Designing a small protein to bind ZapA

How can a small helical protein cover an oily patch without burying polar groups that have no partner? This site on the cell division protein ZapA, from Chitinophagia, poses that problem: its helices and strands mix hydrocarbon side chains with charged and hydrogen-bonding groups. All structures and outcomes here come from computation, not experiment.

Target sequence: MSDNLIDTPENMIPVNILIADRNYRVKISPKDEEAVRKTAALINQKMVEFKSMYAGSDTQDYISMVLLWFTTEQQQNGQKLYELESIQAQIDSMTTAIDKVLVNTNL

Starting binder: MSLSREETRALIRFAAEELAEMAKESGNPELQELAEELLRRIENGDPDDDDETEELFERLLSITGDNPAAFFAILLLIALIAAAKS

Modelled complex:
């Protein structure tokens, strides 16, 4: 990442992502490669866990289990973040109201 | 635990609907358009191996690299559709 293409975030690199014994050649920004590879490793680890827990299923079933698990986990993480943002907004609103009272009482 | 073909299709539709919701929240008009087209194709039971569908998936992957939730939802959908054909 040391050539004159590095200063543009839209430049894409080809990477191979292994999911369920198949390689997928995808293009991503270099800045995203680490997160993508870490997430792929997590998904493949979960696939191994499901194969251990539910022997005798086929590849379609394991992919379905991982897909359901992954989307459900991301929904929970997004909902948790939304709740934290809502609490922060409440704190900011209270801070603004307190500041307004202080100004009104004197200089 | 083994899922029926109907349960697998329902999961595919569910994941496509979640992608469409992520696309709306992103504010990215191209992602919104592509995710809605993918959902439409899935709801119609359209072919999963034509050139237009492959281009749709490739485009979706290329613009979601900064969003692992969307990127891997798409990639896992591709993998599931490919596995369901065999």

The binder begins with its first and fourth helices against ZapA. Each trial makes one or more swaps in the best design so far, called the incumbent, and is compared with it. Swapped residues always belong to the binder.

Trial 1. What happens with alanine in place of Thr8, glutamine in place of Glu54, alanine in place of Gly65 and leucine in place of Phe71?

Result: The design is a better predicted binder and becomes the incumbent, carrying all four swaps forward. The pose shifts, and binder position 71 moves from ZapA's strand residues Val26 and Ile28 to its helical Ala35, Val36 and Thr39. Gln54 gains a hydrogen bond to the backbone of ZapA's Arg25, Ala65 meets ZapA's Asp32, and position 8 loses its hydrogen bond to ZapA's Gln60. No single swap can take the credit.

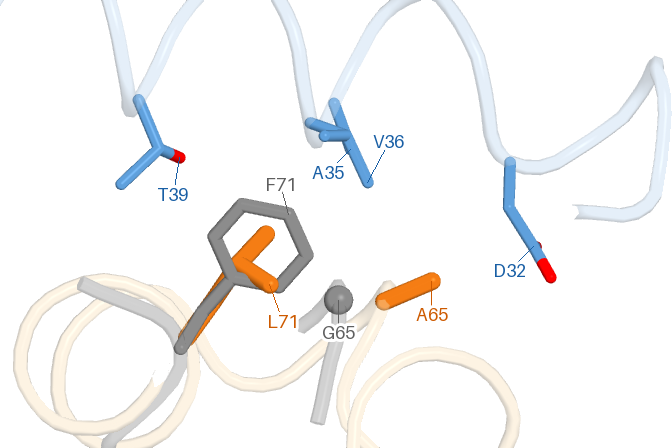
Leucine in place of Phe71 and alanine in place of Gly65 near ZapA's Asp32, Ala35, Val36 and Thr39, with old side chains gray, new ones orange and target residues blue. The close-ups each come from a single predicted structure, whose polar contacts are dashed; the text counts only contacts that most of the models share.

Trial 2. How does phenylalanine in place of Leu80, in the fourth helix, fare?

Result: It ranks far worse. The ring keeps leucine's contact with ZapA's Ile63 and adds Gln60, but the binder's Leu3, Glu18 and Ala79 lose contacts. The extra bulk may disturb the surrounding fit.

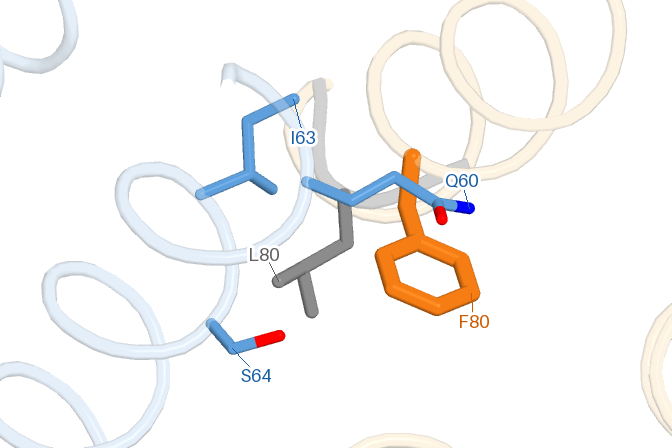
Phenylalanine in place of Leu80, with ZapA's Gln60, Ile63 and Ser64.

Trial 3. What about serine in place of Leu11, leucine in place of Glu55, tyrosine in place of Glu58 and tryptophan in place of Phe72?

Result: The predicted effect is strongly negative. Phe72 nestles among ZapA's Thr39, Leu42, Ile43, Val66, Trp69 and Phe70, and the larger tryptophan keeps all but Val66. The binder's Glu58 and Gln54 hydrogen bonds to the target's strand backbone also disappear, so the blame is hard to place.

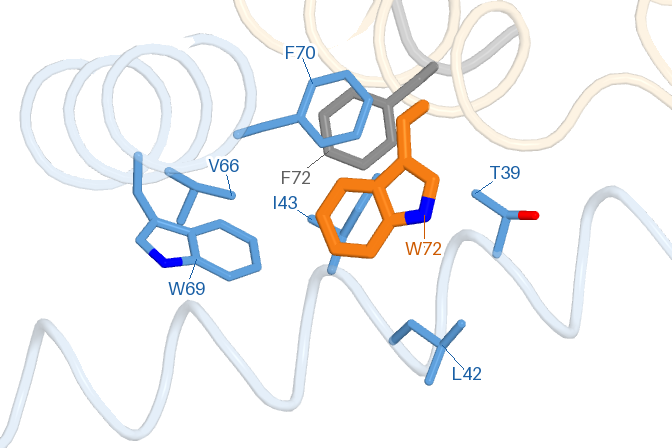
Tryptophan in place of Phe72, among ZapA's Thr39, Leu42, Ile43, Val66, Trp69 and Phe70.

Trial 4. What does methionine in place of Leu76, in the fourth helix, do?

Result: The design ranks about the same, and the incumbent stays. Both side chains touch ZapA's Ile43, Val66 and Leu67, with methionine trading Phe70 for Ile63. A flexible, nonpolar chain of similar size apparently serves this oily spot equally well.

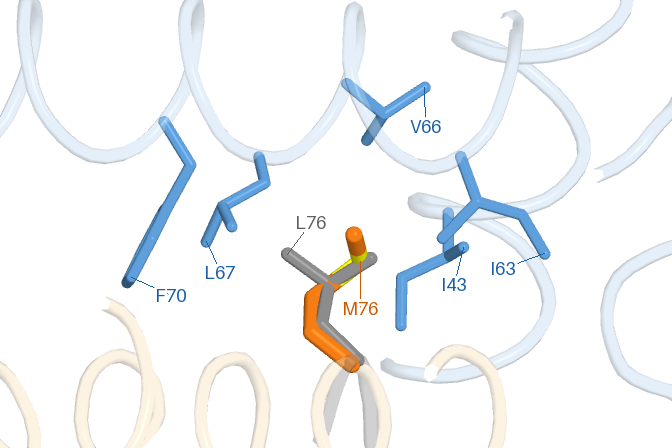
Methionine in place of Leu76, with ZapA's Ile43, Ile63, Val66, Leu67 and Phe70.

Trial 5. What follows from threonine in place of Ala8, arginine in place of Glu18, phenylalanine in place of Leu80 and valine in place of Ala82?

Result: This is a much poorer predicted binder. In a shifted pose, position 18 leaves ZapA's Thr71 and position 82 loses a backbone hydrogen bond to ZapA's Arg22. Phe80, already costly alone, could be enough to explain the drop.

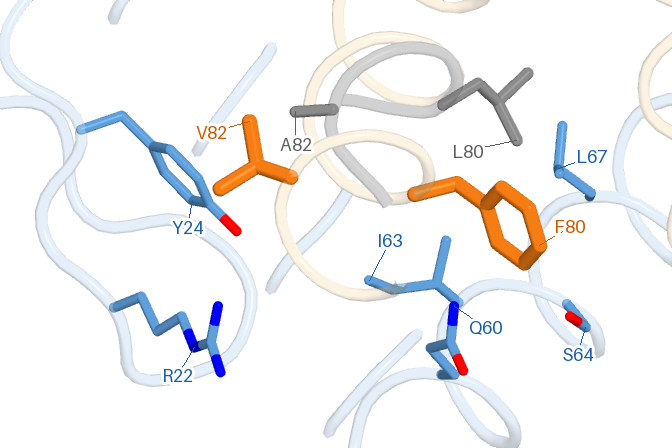
Phenylalanine in place of Leu80 and valine in place of Ala82, near ZapA's Arg22, Tyr24, Gln60 and Ile63.

Trial 6. How does asparagine in place of Lys85, near the binder's C-terminus, compare?

Result: The predicted effect is positive, and the design becomes the incumbent, with Asn85 carried forward. Neither side chain touches the target consistently, and the binder's Ala79 loses contact with ZapA's Ile63. The swap removes a positive charge, but the contacts do not explain the gain.

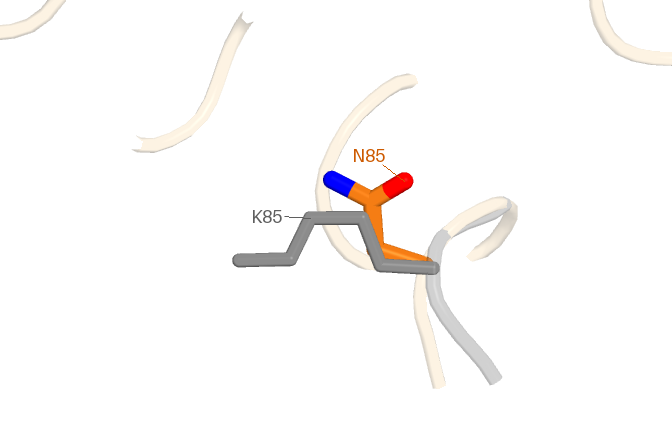
Asparagine in place of Lys85, with no target residue near enough to draw.

Trial 7. What comes of arginine in place of Leu3, phenylalanine in place of both Glu58 and Leu61, and methionine in place of Leu76?

Result: The combination ranks far worse. Position 3 lets go of ZapA's Gln60. Phe58 cannot make glutamate's hydrogen bond to the backbone of ZapA's Lys27, and new ring contacts with ZapA's Met12, Ile28 and Ser29 do not rescue the design. Met76 was neutral alone, so suspicion falls on the other swaps.

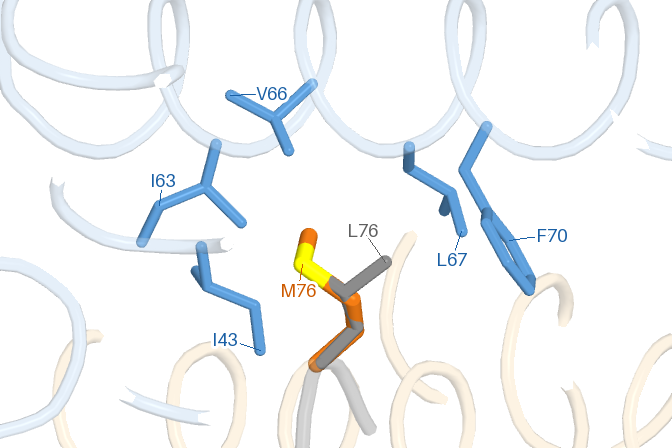
Methionine in place of Leu76, beside ZapA's Ile43, Ile63, Val66, Leu67 and Phe70.

Trial 8. And tyrosine in place of Leu3, tryptophan in place of Phe14, phenylalanine in place of Leu71 and arginine in place of Leu80?

Result: A much poorer predicted binder emerges. Arg80 forms hydrogen bonds with ZapA's Ser64 and the backbone of Gln60, but the pose shifts. Position 14 loses ZapA's Leu67, and position 71 loses ZapA's Ala35 and Thr39. Added hydrogen bonds do not guarantee a better design.

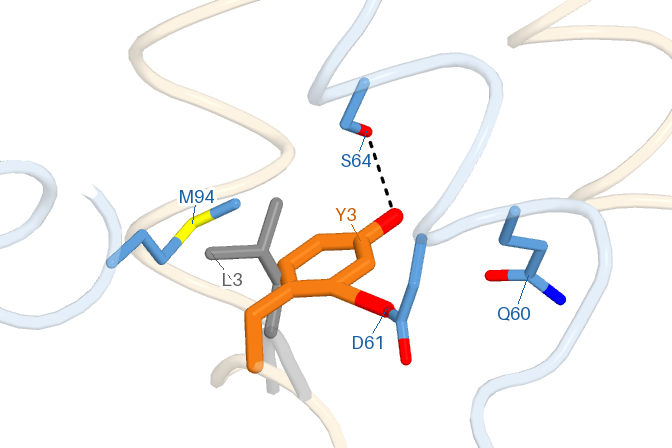
Tyrosine in place of Leu3, near ZapA's Gln60, Asp61, Ser64 and Met94.

Trial 9. What happens with valine in place of Ala15, threonine in place of Glu18, isoleucine in place of Leu61 and asparagine in place of Leu76?

Result: The design ranks worse. The pose shifts, and Val15 meets ZapA's Gln74 instead of Leu67. Asn76 forms a hydrogen bond to the backbone of ZapA's Phe70 but gives up Ile43, Val66 and Leu67. Losing that nonpolar cover plausibly contributes.

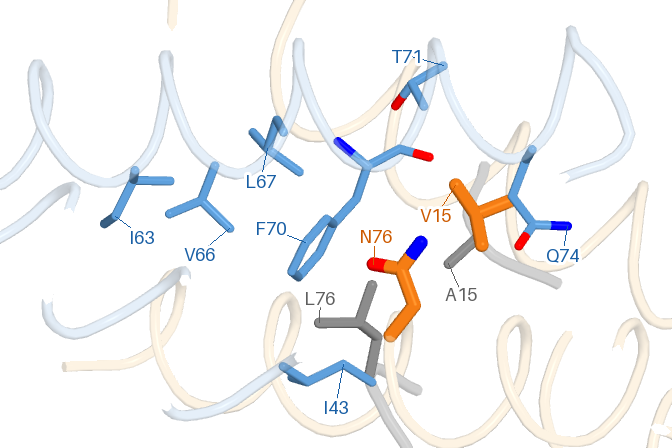
Asparagine in place of Leu76 and valine in place of Ala15, near ZapA's Ile43, Val66, Leu67, Phe70 and Gln74.

Trial 10. What is the effect of lysine in place of Ala69, early in the fourth helix?

Result: The predicted effect is negative. Alanine only grazes ZapA's Phe70 and Gln74, whereas lysine lies along Gln74 and forms a hydrogen bond with it. Confining a long, charged chain may cost more than that bond returns.

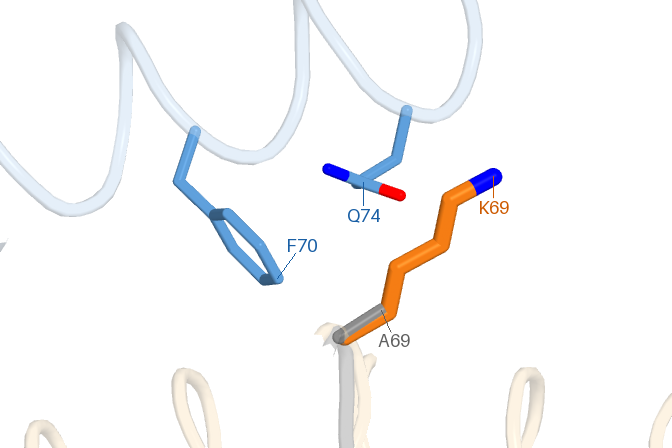
Lysine in place of Ala69, with ZapA's Phe70 and Gln74.

Trial 11. What does tyrosine in place of Phe72 do?

Result: It ranks far worse. The pose shifts, and the ring keeps only Ile43 of its former ZapA partners while picking up Gln74. Tyrosine adds just a hydroxyl, which suggests that this pocket has little tolerance for extra length or polarity.

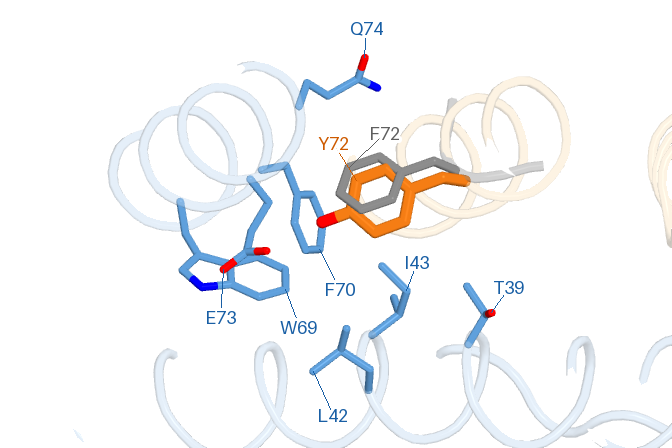
Tyrosine in place of Phe72, near ZapA's Thr39, Leu42, Ile43, Trp69, Phe70 and Gln74.

Trial 12. How about alanine in place of Leu11, arginine in place of Glu58, serine in place of Pro68 and glycine in place of Ala84?

Result: The predicted effect is large and negative. Arg58 loses the backbone hydrogen bond to ZapA's Lys27 and brings like charges together, while the binder's Gln54 loses its bond too. The other swapped positions hardly touch the target, though they could affect the binder's own fold.

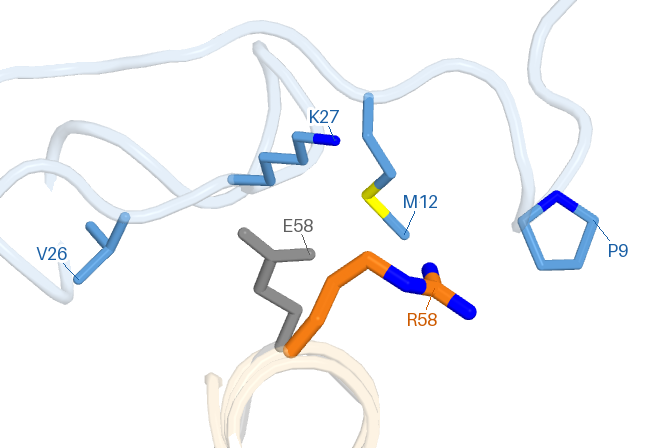
Arginine in place of Glu58, near ZapA's Pro9, Met12, Val26 and Lys27.

Trial 13. How does phenylalanine in place of Leu80 fare now that Asn85 is present?

Result: Again it makes a much poorer predicted binder. The ring touches ZapA's Gln60 and Ile63 as before, and the binder's Leu3 again loses Gln60. The binder's Leu75 also loses ZapA's Ala40. Seeing the drop in both backgrounds strengthens the inference that the ring fits badly.

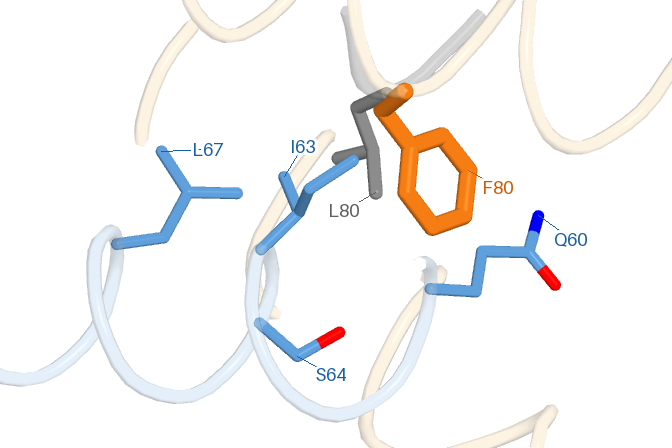
Phenylalanine in place of Leu80, beside ZapA's Gln60, Ile63, Ser64 and Leu67.

Trial 14. What follows from glutamine in place of both Glu18 and Glu58, glutamate in place of Phe72 and methionine in place of Ile78?

Result: The design ranks far worse. Gln18, Gln58 and Met78 preserve their predecessors' contacts, and Gln18 adds a hydrogen bond to ZapA's Gln75. Glu72 retains only ZapA's Thr39 and Phe70, making it the likeliest cause.

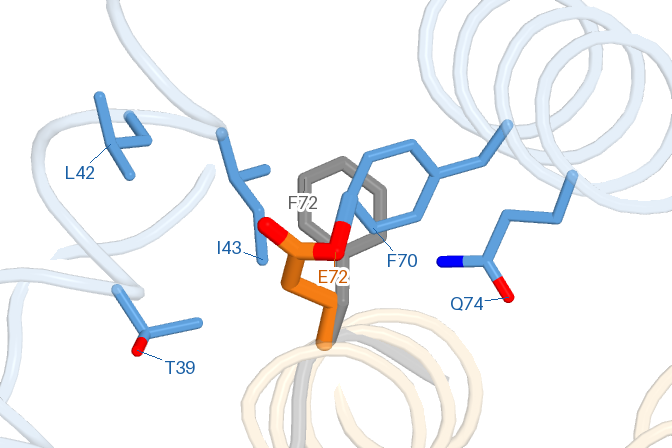
Glutamate in place of Phe72, with ZapA's Thr39, Leu42, Ile43, Phe70 and Gln74.

Trial 15. What does glutamate in place of Phe72 do alone?

Result: The predicted effect is strongly negative, so this swap suffices for a large drop. The pose shifts, and position 72 again loses ZapA's Leu42, Ile43, Val66 and Trp69. A carboxylate is costly to strip of water and probably cannot stand in for the ring in such oily surroundings.

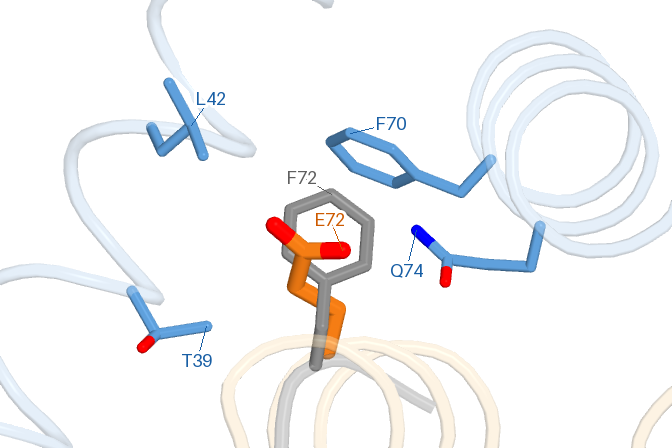
Glutamate in place of Phe72, near ZapA's Thr39, Leu42, Phe70 and Gln74.

Trial 16. What comes of methionine in place of Leu11, tryptophan in place of Phe14, glycine in place of Ala69 and glutamine in place of Leu76?

Result: This is a far poorer predicted binder. It adopts a different pose, in which Trp14 and Gly69 have no lasting target contact and Gln76 merely brushes ZapA's Ile43. As with asparagine, a polar residue at position 76 accompanies lost hydrophobic packing, though neither is tested alone.

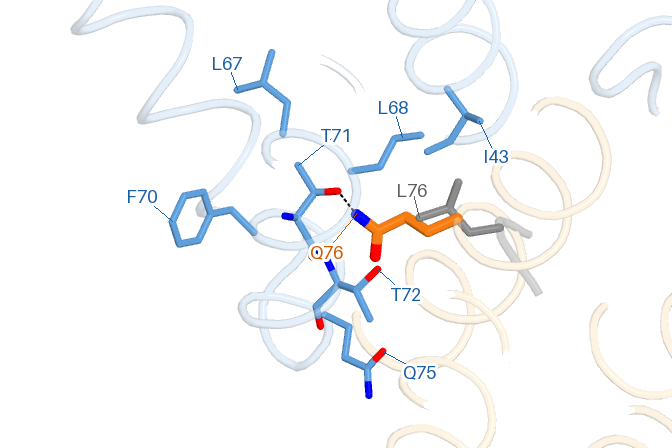
Glutamine in place of Leu76, near ZapA's Ile43, Leu67, Phe70 and Thr71.

Trial 17. What about histidine in place of Leu3, tyrosine in place of Phe14, methionine in place of Glu18 and phenylalanine in place of Leu80?

Result: The set ranks far worse. Positions 3, 14 and 18 lose ZapA's Gln60, Leu67 and Thr71, respectively. Since Phe80 alone causes a large drop, little can be concluded about its companions.

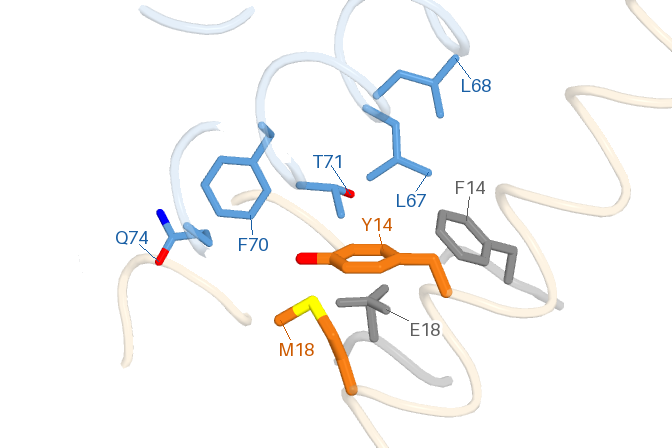
Tyrosine in place of Phe14 and methionine in place of Glu18, near ZapA's Leu67, Leu68, Phe70, Thr71 and Gln74.

Trial 18. What happens with phenylalanine in place of Glu58, valine in place of Ala73, phenylalanine in place of Leu75 and glutamate in place of Ala79?

Result: The predicted effect is strongly negative. Glu79 gains a salt bridge with ZapA's Arg22 and a hydrogen bond to Tyr24. However, the pose shifts, position 75 loses ZapA's Val36, Thr39 and Ala40, and the backbone hydrogen bonds from the binder's positions 54 and 58 vanish. These losses may outweigh the gains.

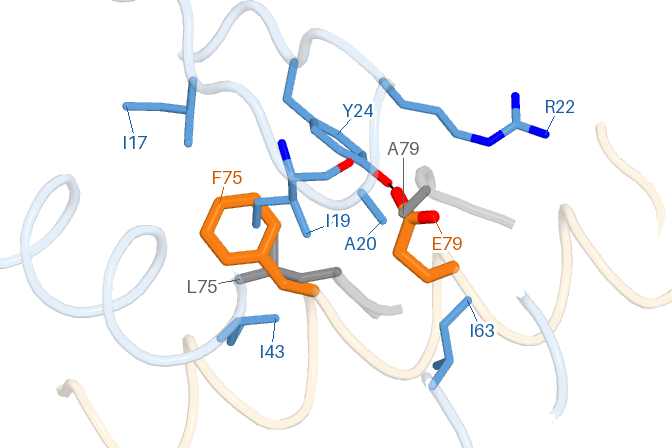
Phenylalanine in place of Leu75 and glutamate in place of Ala79, near ZapA's Ile19, Arg22, Tyr24, Ile43 and Ile63.

Trial 19. How does tyrosine in place of Ala83, late in the fourth helix, fare?

Result: It ranks far worse. Alanine sits against ZapA's Gln60, whereas tyrosine reaches Met47 and Lys51 in a shifted pose, and the binder's Leu3 also loses Gln60. The ring probably cannot fit where the methyl group does.

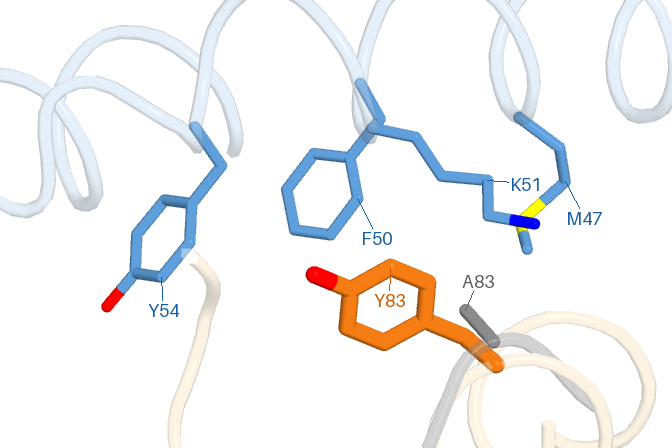
Tyrosine in place of Ala83, near ZapA's Met47, Phe50, Lys51 and Tyr54.

The best design overall is the incumbent from trial 6, carrying Ala8, Gln54, Ala65, Leu71 and Asn85. It is a far better predicted binder than the start, and its interface is modelled with confidence.

Final binder: MSLSREEARALIRFAAEELAEMAKESGNPELQELAEELLRRIENGDPDDDDETQELFERLLSITADNPAALFAILLLIALIAAANS

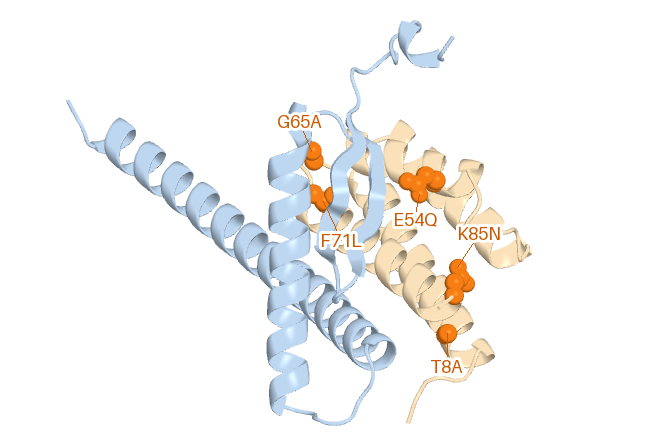
The whole final complex, with ZapA pale blue, the binder pale orange and side chains that differ from the start as orange spheres.

What does ZapA want from a binder? The predictions favor a closely fitted nonpolar face on the fourth helix. At its center is phenylalanine at position 72, among the target's Thr39, Leu42, Ile43, Val66, Trp69 and Phe70. Around it they favor leucine or methionine at 76, leucine at 80 against the target's Ile63, and a small residue such as alanine at 69 and 83. Leucines at 71 and 75 extend this face, and the binder's Phe14 and Ala15 cover the target's Leu67, though none of these is tested singly.

Along the target's strand, the favored design uses Gln54 and Glu58 to form hydrogen bonds with the backbone of ZapA's Arg25 and Lys27, again with support only from combined swaps. Asparagine is preferred to lysine at binder position 85, for reasons that remain unclear. The predictions argue against tyrosine or glutamate at 72, lysine at 69, rings at 80 or 83 and, less certainly, polar side chains at 76. They give no support to trading the nonpolar fit for an extra hydrogen bond or salt bridge.